Interviewer: How does a binder grip a surface where aromatic rings lie among acidic and basic side chains? That is the problem at this largely helical site on DarP, the dual-action ribosomal maturation protein of Gammaproteobacteria.

The target sequence: MEQEYNDDDYISKSERKRESDRLQELGEKLMSLKPDDLNRLPLSDRLRRAIDESRRISAHEARRRHAQFVGRVMREDSGDQVEQALEALDNPYRARWLMDWLDKLLALADVRDSESMIQEMLEQYPHGDRQHLRNLCRNVLQARVAEDAERAAKDKFKRERRKLSDYLNEMEKLLPLY

The starting minibinder, 77 residues long: MSEEELGPPGTRAYRRRRRRRERINSLPRQIKRISYFYAWAAEDYRDGDGDEAEEAAEYMDEFAKQIVRTIRRLAAV

In silico complex, binder last:
Amino acid sequence: MEQEYNDDDYISKSERKRESDRLQELGEKLMSLKPDDLNRLPLSDRLRRAIDESRRISAHEARRRHAQFVGRVMREDSGDQVEQALEALDNPYRARWLMDWLDKLLALADVRDSESMIQEMLEQYPHGDRQHLRNLCRNVLQARVAEDAERAAKDKFKRERRKLSDYLNEMEKLLPLY
Amino acid sequence: MSEEELGPPGTRAYRRRRRRRERINSLPRQIKRISYFYAWAAEDYRDGDGDEAEEAAEYMDEFAKQIVRTIRRLAAV
């Protein structure tokens, strides 16, 4: 008698149906995206080709089967990565959270409080480079100026703020994996 | 989980256990992240007018579904 019937590896019929339905849903969503949105996703070459092929399919049942295929390719090539990026595409709270974090950083009275803010950010984006983020925060905080400061100093502040903002957006685009 | 708990390297069992460990270790971070978004939406629901509150409730529903899907990924490993 084989021990492989133990529950350790068993997936119920309802779990298999839920995963199949989810993959079809994700495939249909990918097939319906506008080109600008597709270009923001970390698509493998195979996945991009599968999505492009969907434009030649018009029959409803054939499109449903193709959506299942697209979903499987996505999961095989990227695990959860593309799904998470797709969920993030429709999530305004990610951009809002980043903007709020930046505003709070720039409002710090005591720059030493930036360390706890950096820790919070890296808990959300563990792939981020702590030293690089720390350097960007230090540089923008040091570049803060009054409203009546020289134009050159204001321009330097804007440049340092943009460098930090660009890095925050880069971390956001590279979603945490596994 | 220690490397010893993974068993002999180079086996299918080792590779399966290693991947499972990596998923389990990432789960608290994933849940915490989605929970931040849920909390922001809940604040908007509480503070918003009718249209804003309705939109926020839709996001709360979606984030709750994401939490469930994330937990279920662990159960499937």
């Amino acid at each position: 008698m084989e021990q492989e019937y133990n529950d350790d590896d068993y997936i119920s019929k309802s779990e298999r149906k839920r995963e199949s339905d989810r993959l079809q849903e994700l495939g249909e969503k990918l097939m319906s995206l506008k080109p600008d949105d597709l270009n923001r996703l970390p698509l493998s070459d195979r996945l991009r080709r599968a999505i492009d092929e969907s434009r030649r399919i018009s029959a409803h049942e054939a499109r449903r089967r193709h959506a299942q295929f697209v979903g499987r390719v996505m999961r095989e090539d990227s695990g959860d990565q593309v799904e998470q990026a797709l969920e993030a595409l429709d999530n305004p709270y990610r951009a809002r959270w980043l903007m709020d974090w930046l505003d709070k950083l720039l409002a710090l009275a005591d720059v030493r409080d930036s360390e706890s803010m950096i820790q919070e950010m890296l808990e959300q984006y563990p792939h981020g480079d702590r030293q690089h983020l720390r350097n960007l925060c230090r540089n923008v905080l040091q570049a803060r100026v009054a409203e009546d400061a020289e134009r050159a100093a204001k321009d330097k502040f804007k440049r340092e703020r943009r460098k930090l903002s660009d890095y925050l957006n880069e971390m956001e685009k590279l979603l945490p994996l596994y | 989980m220690s490397e010893e708990e993974l068993g002999p390297p180079g086996t299918r069992a080792y590779r399966r256990r290693r991947r499972r460990r990596e998923r389990i270790n990432s789960l608290p971070r994933q849940i915490k992240r989605i929970s931040y978004f849920y909390a922001w939406a809940a604040e908007d629901y509480r503070d918003g007018d009718g249209d804003e509150a309705e939109e926020a409730a839709e996001y709360m529903d979606e984030f709750a579904k994401q939490i469930v899907r994330t937990i279920r990924r662990l159960a499937a490993v």

Designer: It has to cover the rings while giving nearby polar groups partners or access to water. At the start, binder helix 1 runs past the target's Tyr93, Arg96 and Gln124, while helix 2 meets Asn91, Tyr93 and an acidic patch around Glu87. All structures and effects on binding here are computational calls from structure prediction, not measurements. Each mutant is made from the best design so far, the incumbent, and compared with it.

Interviewer: Binder Ala41 in helix 1 rests against target Tyr93, which Ala56 in helix 2 just grazes. Is binding increased, decreased or unchanged by Ala41 to Trp with Ala56 to Phe?

Designer: Greatly decreased, by prediction, so the starting design stays. No reliable bound arrangement emerges. The large rings may crowd Tyr93, but neither can be blamed individually.

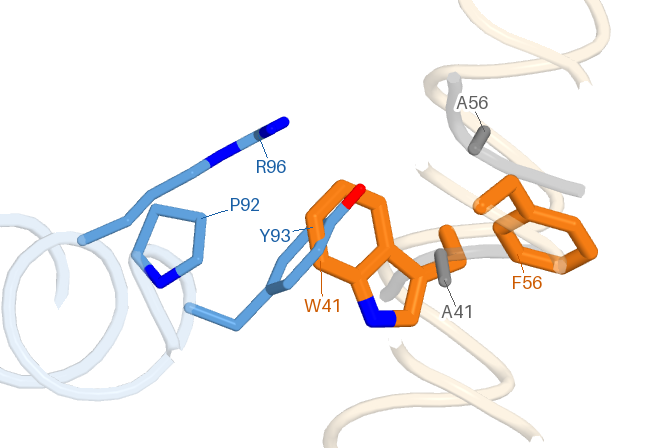
Ala41 to Trp and Ala56 to Phe, overlaid on the earlier pose, with old side chains gray, new ones orange, and target Pro92, Tyr93 and Arg96 blue. Dashes in these pictures mark polar contacts in a single prediction; a bond that most other predictions lack is treated as absent in the text.

Interviewer: In helix 1, Arg33 touches target Gln124 and Leu175 and lies near Arg94, while Trp40 covers Tyr93, Arg96 and Asp100. Evaluate Arg33 to Met with Trp40 to Phe: better binder, worse or equivalent?

Designer: A better predicted binder, and the new incumbent. Met33 meets target Trp97 and Gln124, and Phe40 keeps the old ring's partners while adding Trp97. Binder Tyr36 gains a hydrogen bond to Glu120, and Glu43 a salt bridge to Arg96. Relieving repulsion with Arg94 and covering Trp97 may both help, though the mutations cannot be separated.

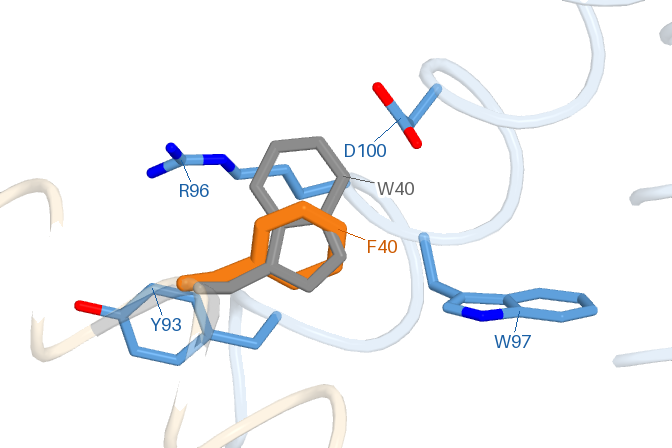
Trp40 to Phe, with target Tyr93, Arg96, Trp97 and Asp100.

Interviewer: Ile34 in helix 1 has no lasting contact with the target. Does Ile34 to Tyr give better affinity than the incumbent has?

Designer: No, predicted affinity is about equal, so Ile34 stays. The tyrosine only brushes target Arg94, probably too lightly to matter.

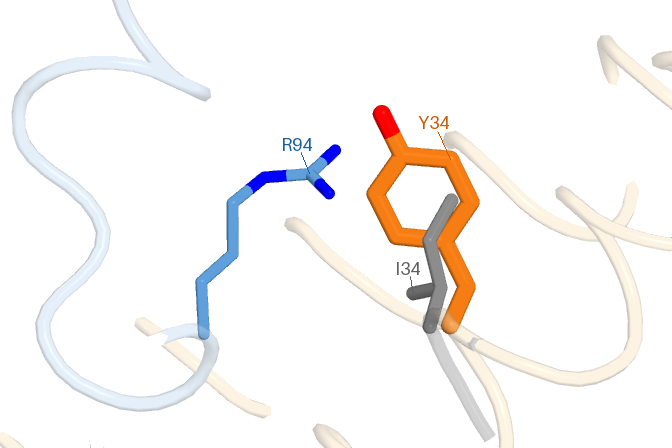
Ile34 to Tyr, with target Arg94.

Interviewer: Arg29 in helix 1 leans on target Glu123, and Ala56 skims Tyr93. Does Arg29 to Phe with Ala56 to Lys make the association less stable?

Designer: Yes, the modelled association becomes far less stable, and the incumbent stands. The mutant cannot be placed with confidence. A large residue at position 56 is again a suspect, but no contacts establish that.

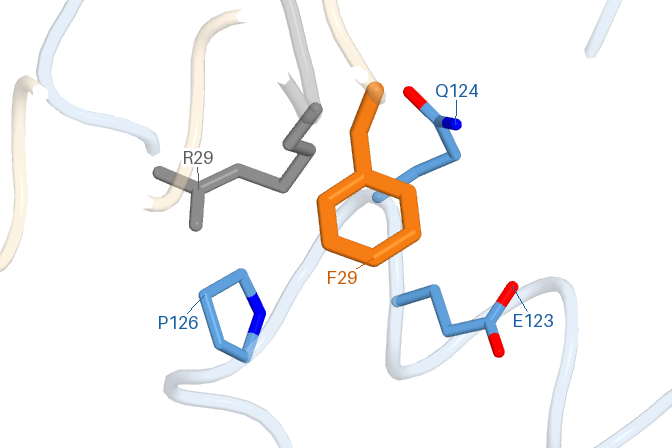
Arg29 to Phe, with target Glu123, Gln124 and Pro126.

Interviewer: In helix 1, Gln30 grazes target Tyr178, Lys32 pairs with Glu123, and Asp44 bonds to Tyr93 and Arg96. In helix 2, Tyr59 covers target Pro92 and Tyr93. Briefly: Gln30 to Ile, Lys32 to Leu, Asp44 to Trp, Tyr59 to Trp, and binding?

Designer: They severely impair predicted binding and are dropped. No convincing complex forms, perhaps because salt bridges are removed just as bulk is added around Tyr93.

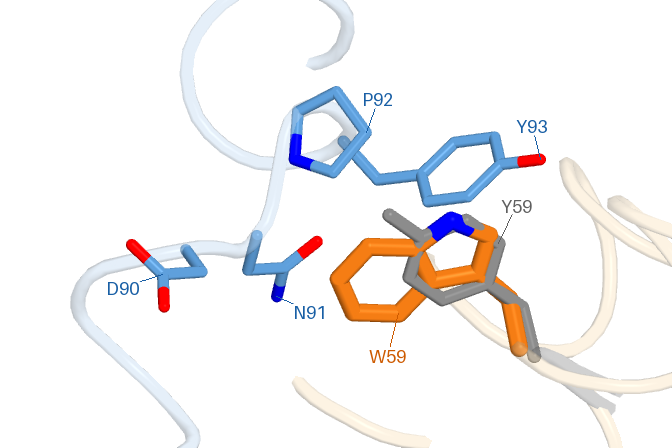
Tyr59 to Trp, overlaid on the earlier pose, with target Asp90, Asn91, Pro92 and Tyr93.

Interviewer: Phe37 in helix 1 sits against target Asn91, Tyr93 and Arg94, and Arg29 against Glu123. How would you classify Arg29 to Lys with Phe37 to Leu?

Designer: Computed binding is essentially unchanged, and neither is kept. Lys29 retains Glu123 and adds a backbone hydrogen bond with target Gln124, while Leu37 still reaches Tyr93 and Arg94. Similar chemistry seems to do a similar job.

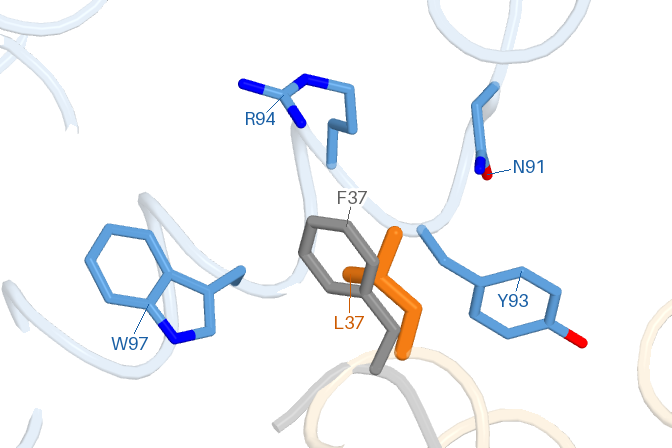
Phe37 to Leu, with target Asn91, Tyr93, Arg94 and Trp97.

Interviewer: Phe40 covers target Tyr93, Arg96, Trp97 and Asp100. In helix 2, Glu62 lies near the like-charged Glu87, Phe63 presses on Asn91 and Tyr93, and Arg73 brushes Gln84. Is the binder better, worse or equivalent with Phe40 to Gln, Glu62 to Val, Phe63 to His and Arg73 to Gln?

Designer: Far worse in the prediction, so the incumbent remains. Its position on the target becomes uncertain. More polar side chains around Tyr93 could weaken packing, but the cause is unresolved.

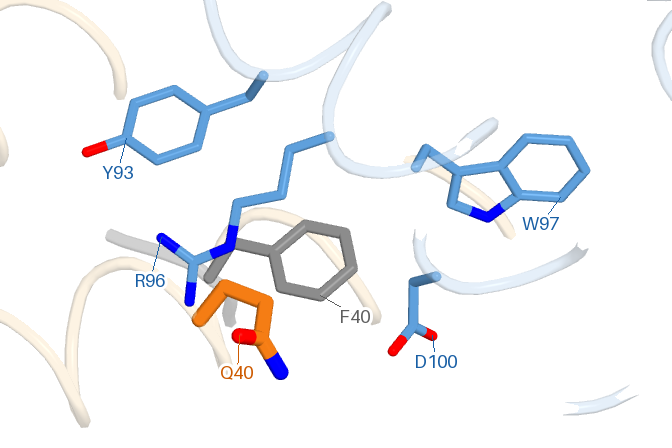
Phe40 to Gln, overlaid on the earlier pose, with target Tyr93, Arg96, Trp97 and Asp100.

Interviewer: Ala41 and Phe63 both touch target Tyr93, Glu43 in helix 1 pairs with Arg96, and Arg73 grazes Gln84. Do Ala41 to Glu, Glu43 to Asp, Phe63 to Leu and Arg73 to Glu give better affinity?

Designer: No, much poorer expected affinity, and none is retained. There is no dependable structure to interpret. A charge forced against Tyr93 and the loss of the Phe63 ring are both plausible causes.

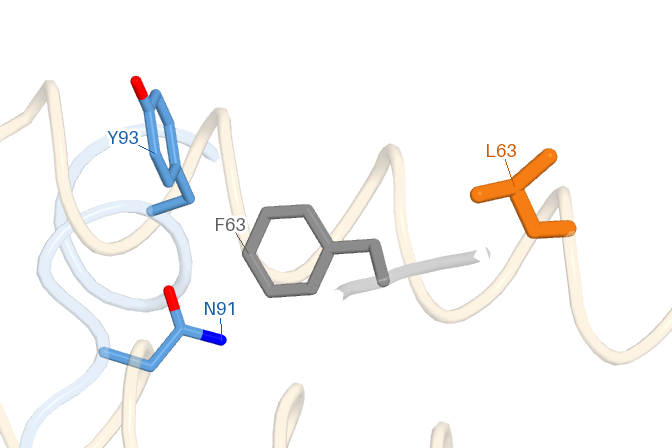
Phe63 to Leu, overlaid on the earlier pose, with target Asn91 and Tyr93.

Interviewer: Take Phe63 to Ile alone, where the ring meets target Asn91 and Tyr93. Is the association less stable?

Designer: Yes, far less stable as modelled, so Phe63 stays. Isoleucine makes no sustained contact, and a new hydrogen bond from binder Tyr59 to Asn91 does not compensate. The short, branched chain apparently lacks the ring's reach and flat face. Losing that ring may also have hurt the mutants with His or Leu here.

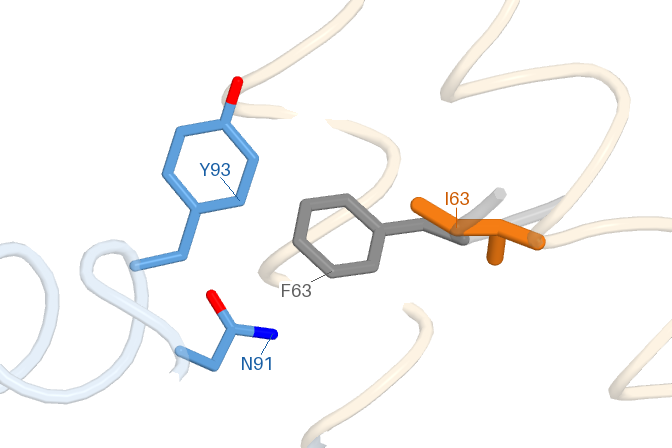
Phe63 to Ile, with target Asn91 and Tyr93.

Interviewer: Ala56 makes only glancing contact with target Tyr93. Briefly: Ala56 to Pro and binding?

Designer: No appreciable effect is predicted, and alanine stays. Proline touches Tyr93 just as lightly. Although it often disrupts helices, its compactness may make it tolerable here.

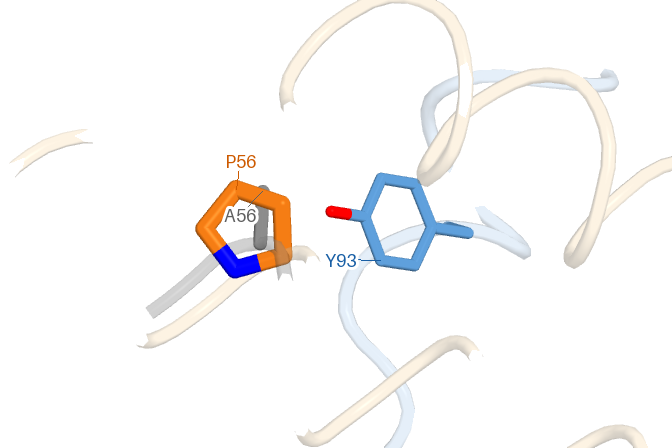
Ala56 to Pro, with target Tyr93.

Interviewer: Arg29 touches target Glu123, and Glu43 pairs with Arg96. In helix 2, Arg69 bridges to Glu87 and rests on Gln84, which Arg73 skims. Classify the effect of Arg29 to Gly, Glu43 to Gln, Arg69 to Leu and Arg73 to Lys.

Designer: Predicted binding is decreased, and the incumbent holds. Gly29 makes a backbone hydrogen bond with target Gln124, but Gln43 hardly reaches Arg96, and Leu69 and Lys73 have no regular partners. The lost salt bridges may account for the decline.

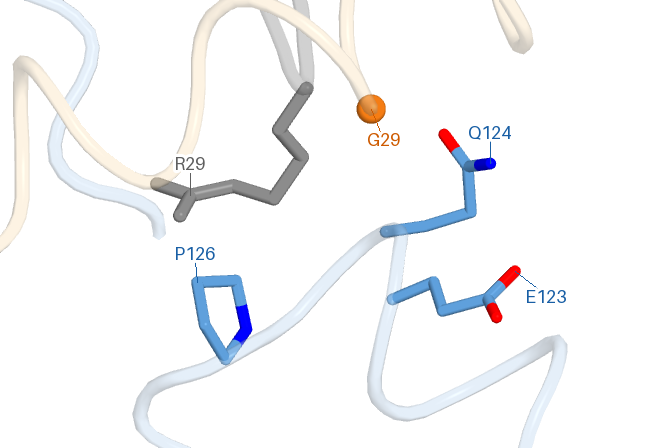
Arg29 to Gly, with target Glu123, Gln124 and Pro126.

Interviewer: Phe40 spans target Tyr93, Arg96, Trp97 and Asp100. Evaluate Phe40 to Ser: better, worse or equivalent?

Designer: About equivalent by computation, so Phe40 remains. Serine touches only Tyr93, binder Glu43 loses its salt bridge, and binder Tyr36 moves its hydrogen bond from Glu120 to Asp100. The contacts don't explain why this costs so little, but the ring appears dispensable.

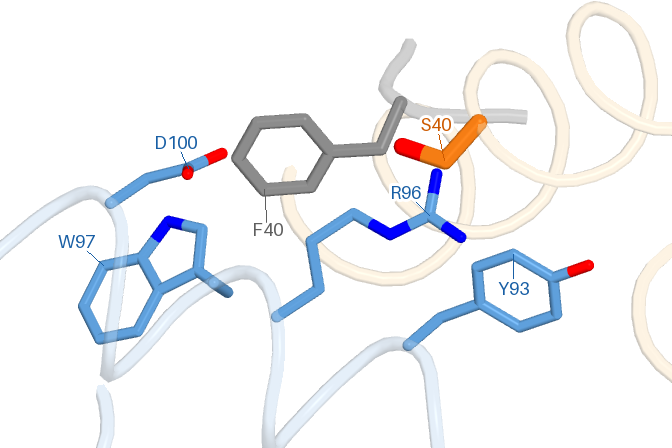
Phe40 to Ser, with target Tyr93, Arg96, Trp97 and Asp100.

Interviewer: Glu43 pairs with target Arg96, while Glu62 sits near another acid, target Glu87. Does Glu43 to Asn with Glu62 to Tyr give better affinity?

Designer: No, poorer predicted affinity, and both are discarded. Tyr62 lies against Glu87 and hydrogen-bonds to it, but Asn43 loses touch with the target. That lost bridge is an incomplete explanation, since the Ser40 mutant loses it without evident cost.

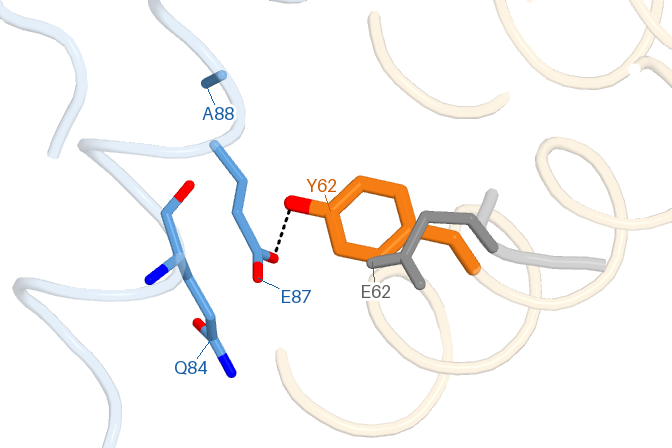
Glu62 to Tyr, with target Gln84, Glu87 and Ala88.

Interviewer: Gln30 brushes target Tyr178, and Phe37 contacts Asn91, Tyr93 and Arg94. Does Gln30 to Leu with Phe37 to Ala destabilize the association?

Designer: No, computed stability is about the same, and the incumbent stays. Leu30 grazes target Gln84, and Ala37 keeps only Tyr93. Binder Met33 now reaches Arg94, which may offset the missing ring.

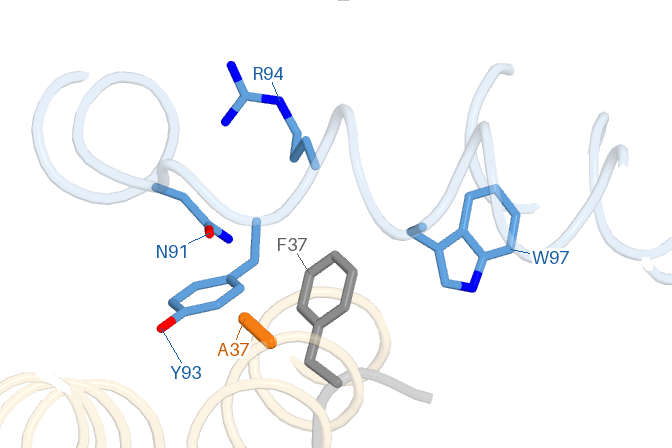
Phe37 to Ala, with target Asn91, Tyr93, Arg94 and Trp97.

Interviewer: Phe37 has those same partners, and Arg73 lightly touches target Gln84. Briefly: Phe37 to Tyr with Arg73 to Tyr, and binding?

Designer: Essentially no predicted effect, so neither is adopted. Tyr37 preserves the packing and hydrogen-bonds to target Arg94, while Tyr73 finds no consistent partner. The new bond may merely replace one with water.

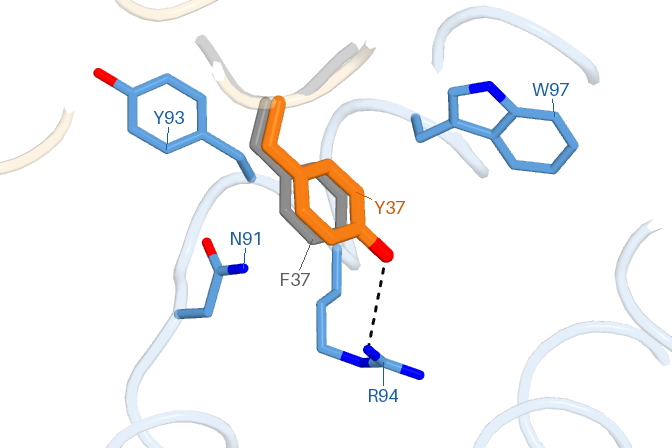
Phe37 to Tyr, with target Asn91, Tyr93, Arg94 and Trp97.

Interviewer: Tyr36 in helix 1 lies on target Trp97 and hydrogen-bonds to Glu120, and Glu43 pairs with Arg96. Does Tyr36 to Lys with Glu43 to Gln leave binding increased, decreased or unchanged?

Designer: Roughly unchanged in the prediction, and the incumbent continues. Lys36 keeps the Trp97 contact and forms a salt bridge with Glu120, while Gln43 scarcely meets Arg96. Lysine's hydrocarbon stem and charged tip seem able to stand in for tyrosine's ring and hydroxyl.

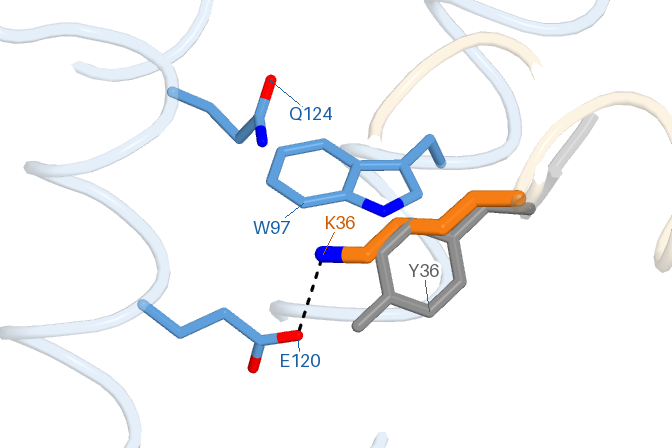
Tyr36 to Lys, with target Trp97, Glu120 and Gln124.

Interviewer: Consider Phe37 to Thr alone, replacing the ring against target Asn91, Tyr93 and Arg94. Better binder, worse or equivalent?

Designer: A far better predicted binder, and the new incumbent. Thr37 keeps those partners and hydrogen-bonds to Asn91. Binder Asp44 also settles against Tyr93, and Gln66 against Glu87. Mutants carrying Leu, Ala or Tyr here bring no gain, so smallness or a hydroxyl alone seems insufficient. Threonine probably combines a snug fit with a hydroxyl at a suitable distance from Asn91.

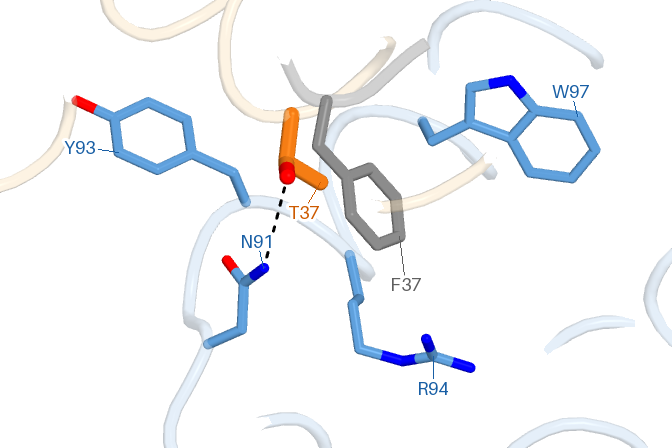
Phe37 to Thr, with target Asn91, Tyr93, Arg94 and Trp97.

Interviewer: In helix 1, Pro28 has no regular target partner, Gln30 now rests on Tyr178, Lys32 pairs with Glu123, and Tyr36 meets Trp97 and Glu120. Do Pro28 to Leu, Gln30 to Arg, Lys32 to Phe and Tyr36 to Lys give better affinity?

Designer: Yes, better predicted affinity, and all are carried forward. Arg30 forms salt bridges with target Asp80 and Glu87, and Phe32 lies against Trp97, Glu120 and Gln124. Lys36 keeps Trp97, while Leu28 makes no lasting contact. Charge pairing and added packing plausibly help, but no single mutation can take the credit.

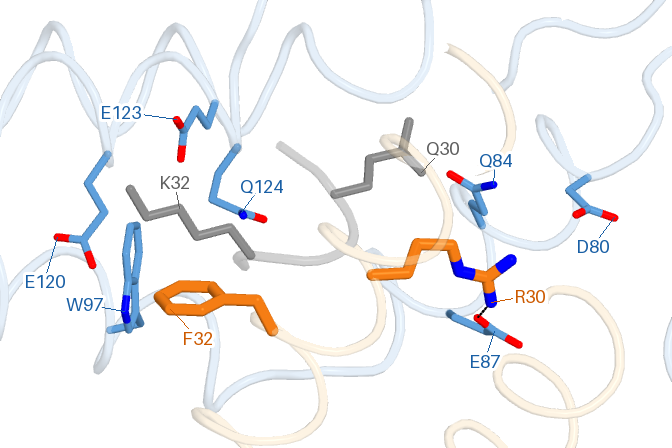
Gln30 to Arg and Lys32 to Phe, with target Asp80, Gln84, Glu87, Trp97, Glu120, Glu123 and Gln124.

Interviewer: Which design is best overall?

Designer: This incumbent, carrying Leu28, Arg30, Phe32, Met33, Lys36, Thr37 and Phe40. Its interface is confidently modelled, and its predicted binding is far better than the starting design's.

Its sequence: MSEEELGPPGTRAYRRRRRRRERINSLLRRIFMISKTYAFAAEDYRDGDGDEAEEAAEYMDEFAKQIVRTIRRLAAV

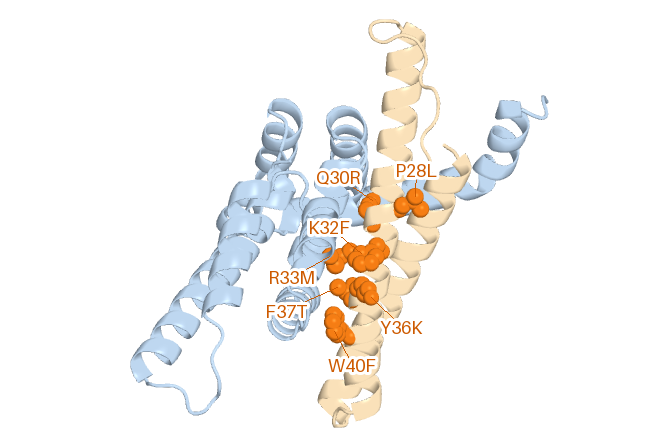
The whole final complex, with the target pale blue, the binder pale orange, and side chains that differ from the start as orange spheres.

Interviewer: What does this target want from a binder?

Designer: The predictions favor a close fit around target Asn91 and Tyr93. The clearest evidence supports phenylalanine at binder position 63 and a compact, hydrogen-bonding threonine at 37. Binder Ala41, Asp44 and Tyr59 complete that surround, though their individual importance is untested.

With support only from grouped mutations, they also favor nonpolar side chains at 32 and 33 against target Trp97, and arginines at 30 and 69 facing the acidic patch of Asp80, Glu83 and Glu87. Position 36 accepts Tyr or Lys, and 40 accepts Phe or Ser.

They argue most directly against removing the ring at 63. More tentatively, they discourage bulk or charge at 41 and 56, and stripping away several salt bridges at once.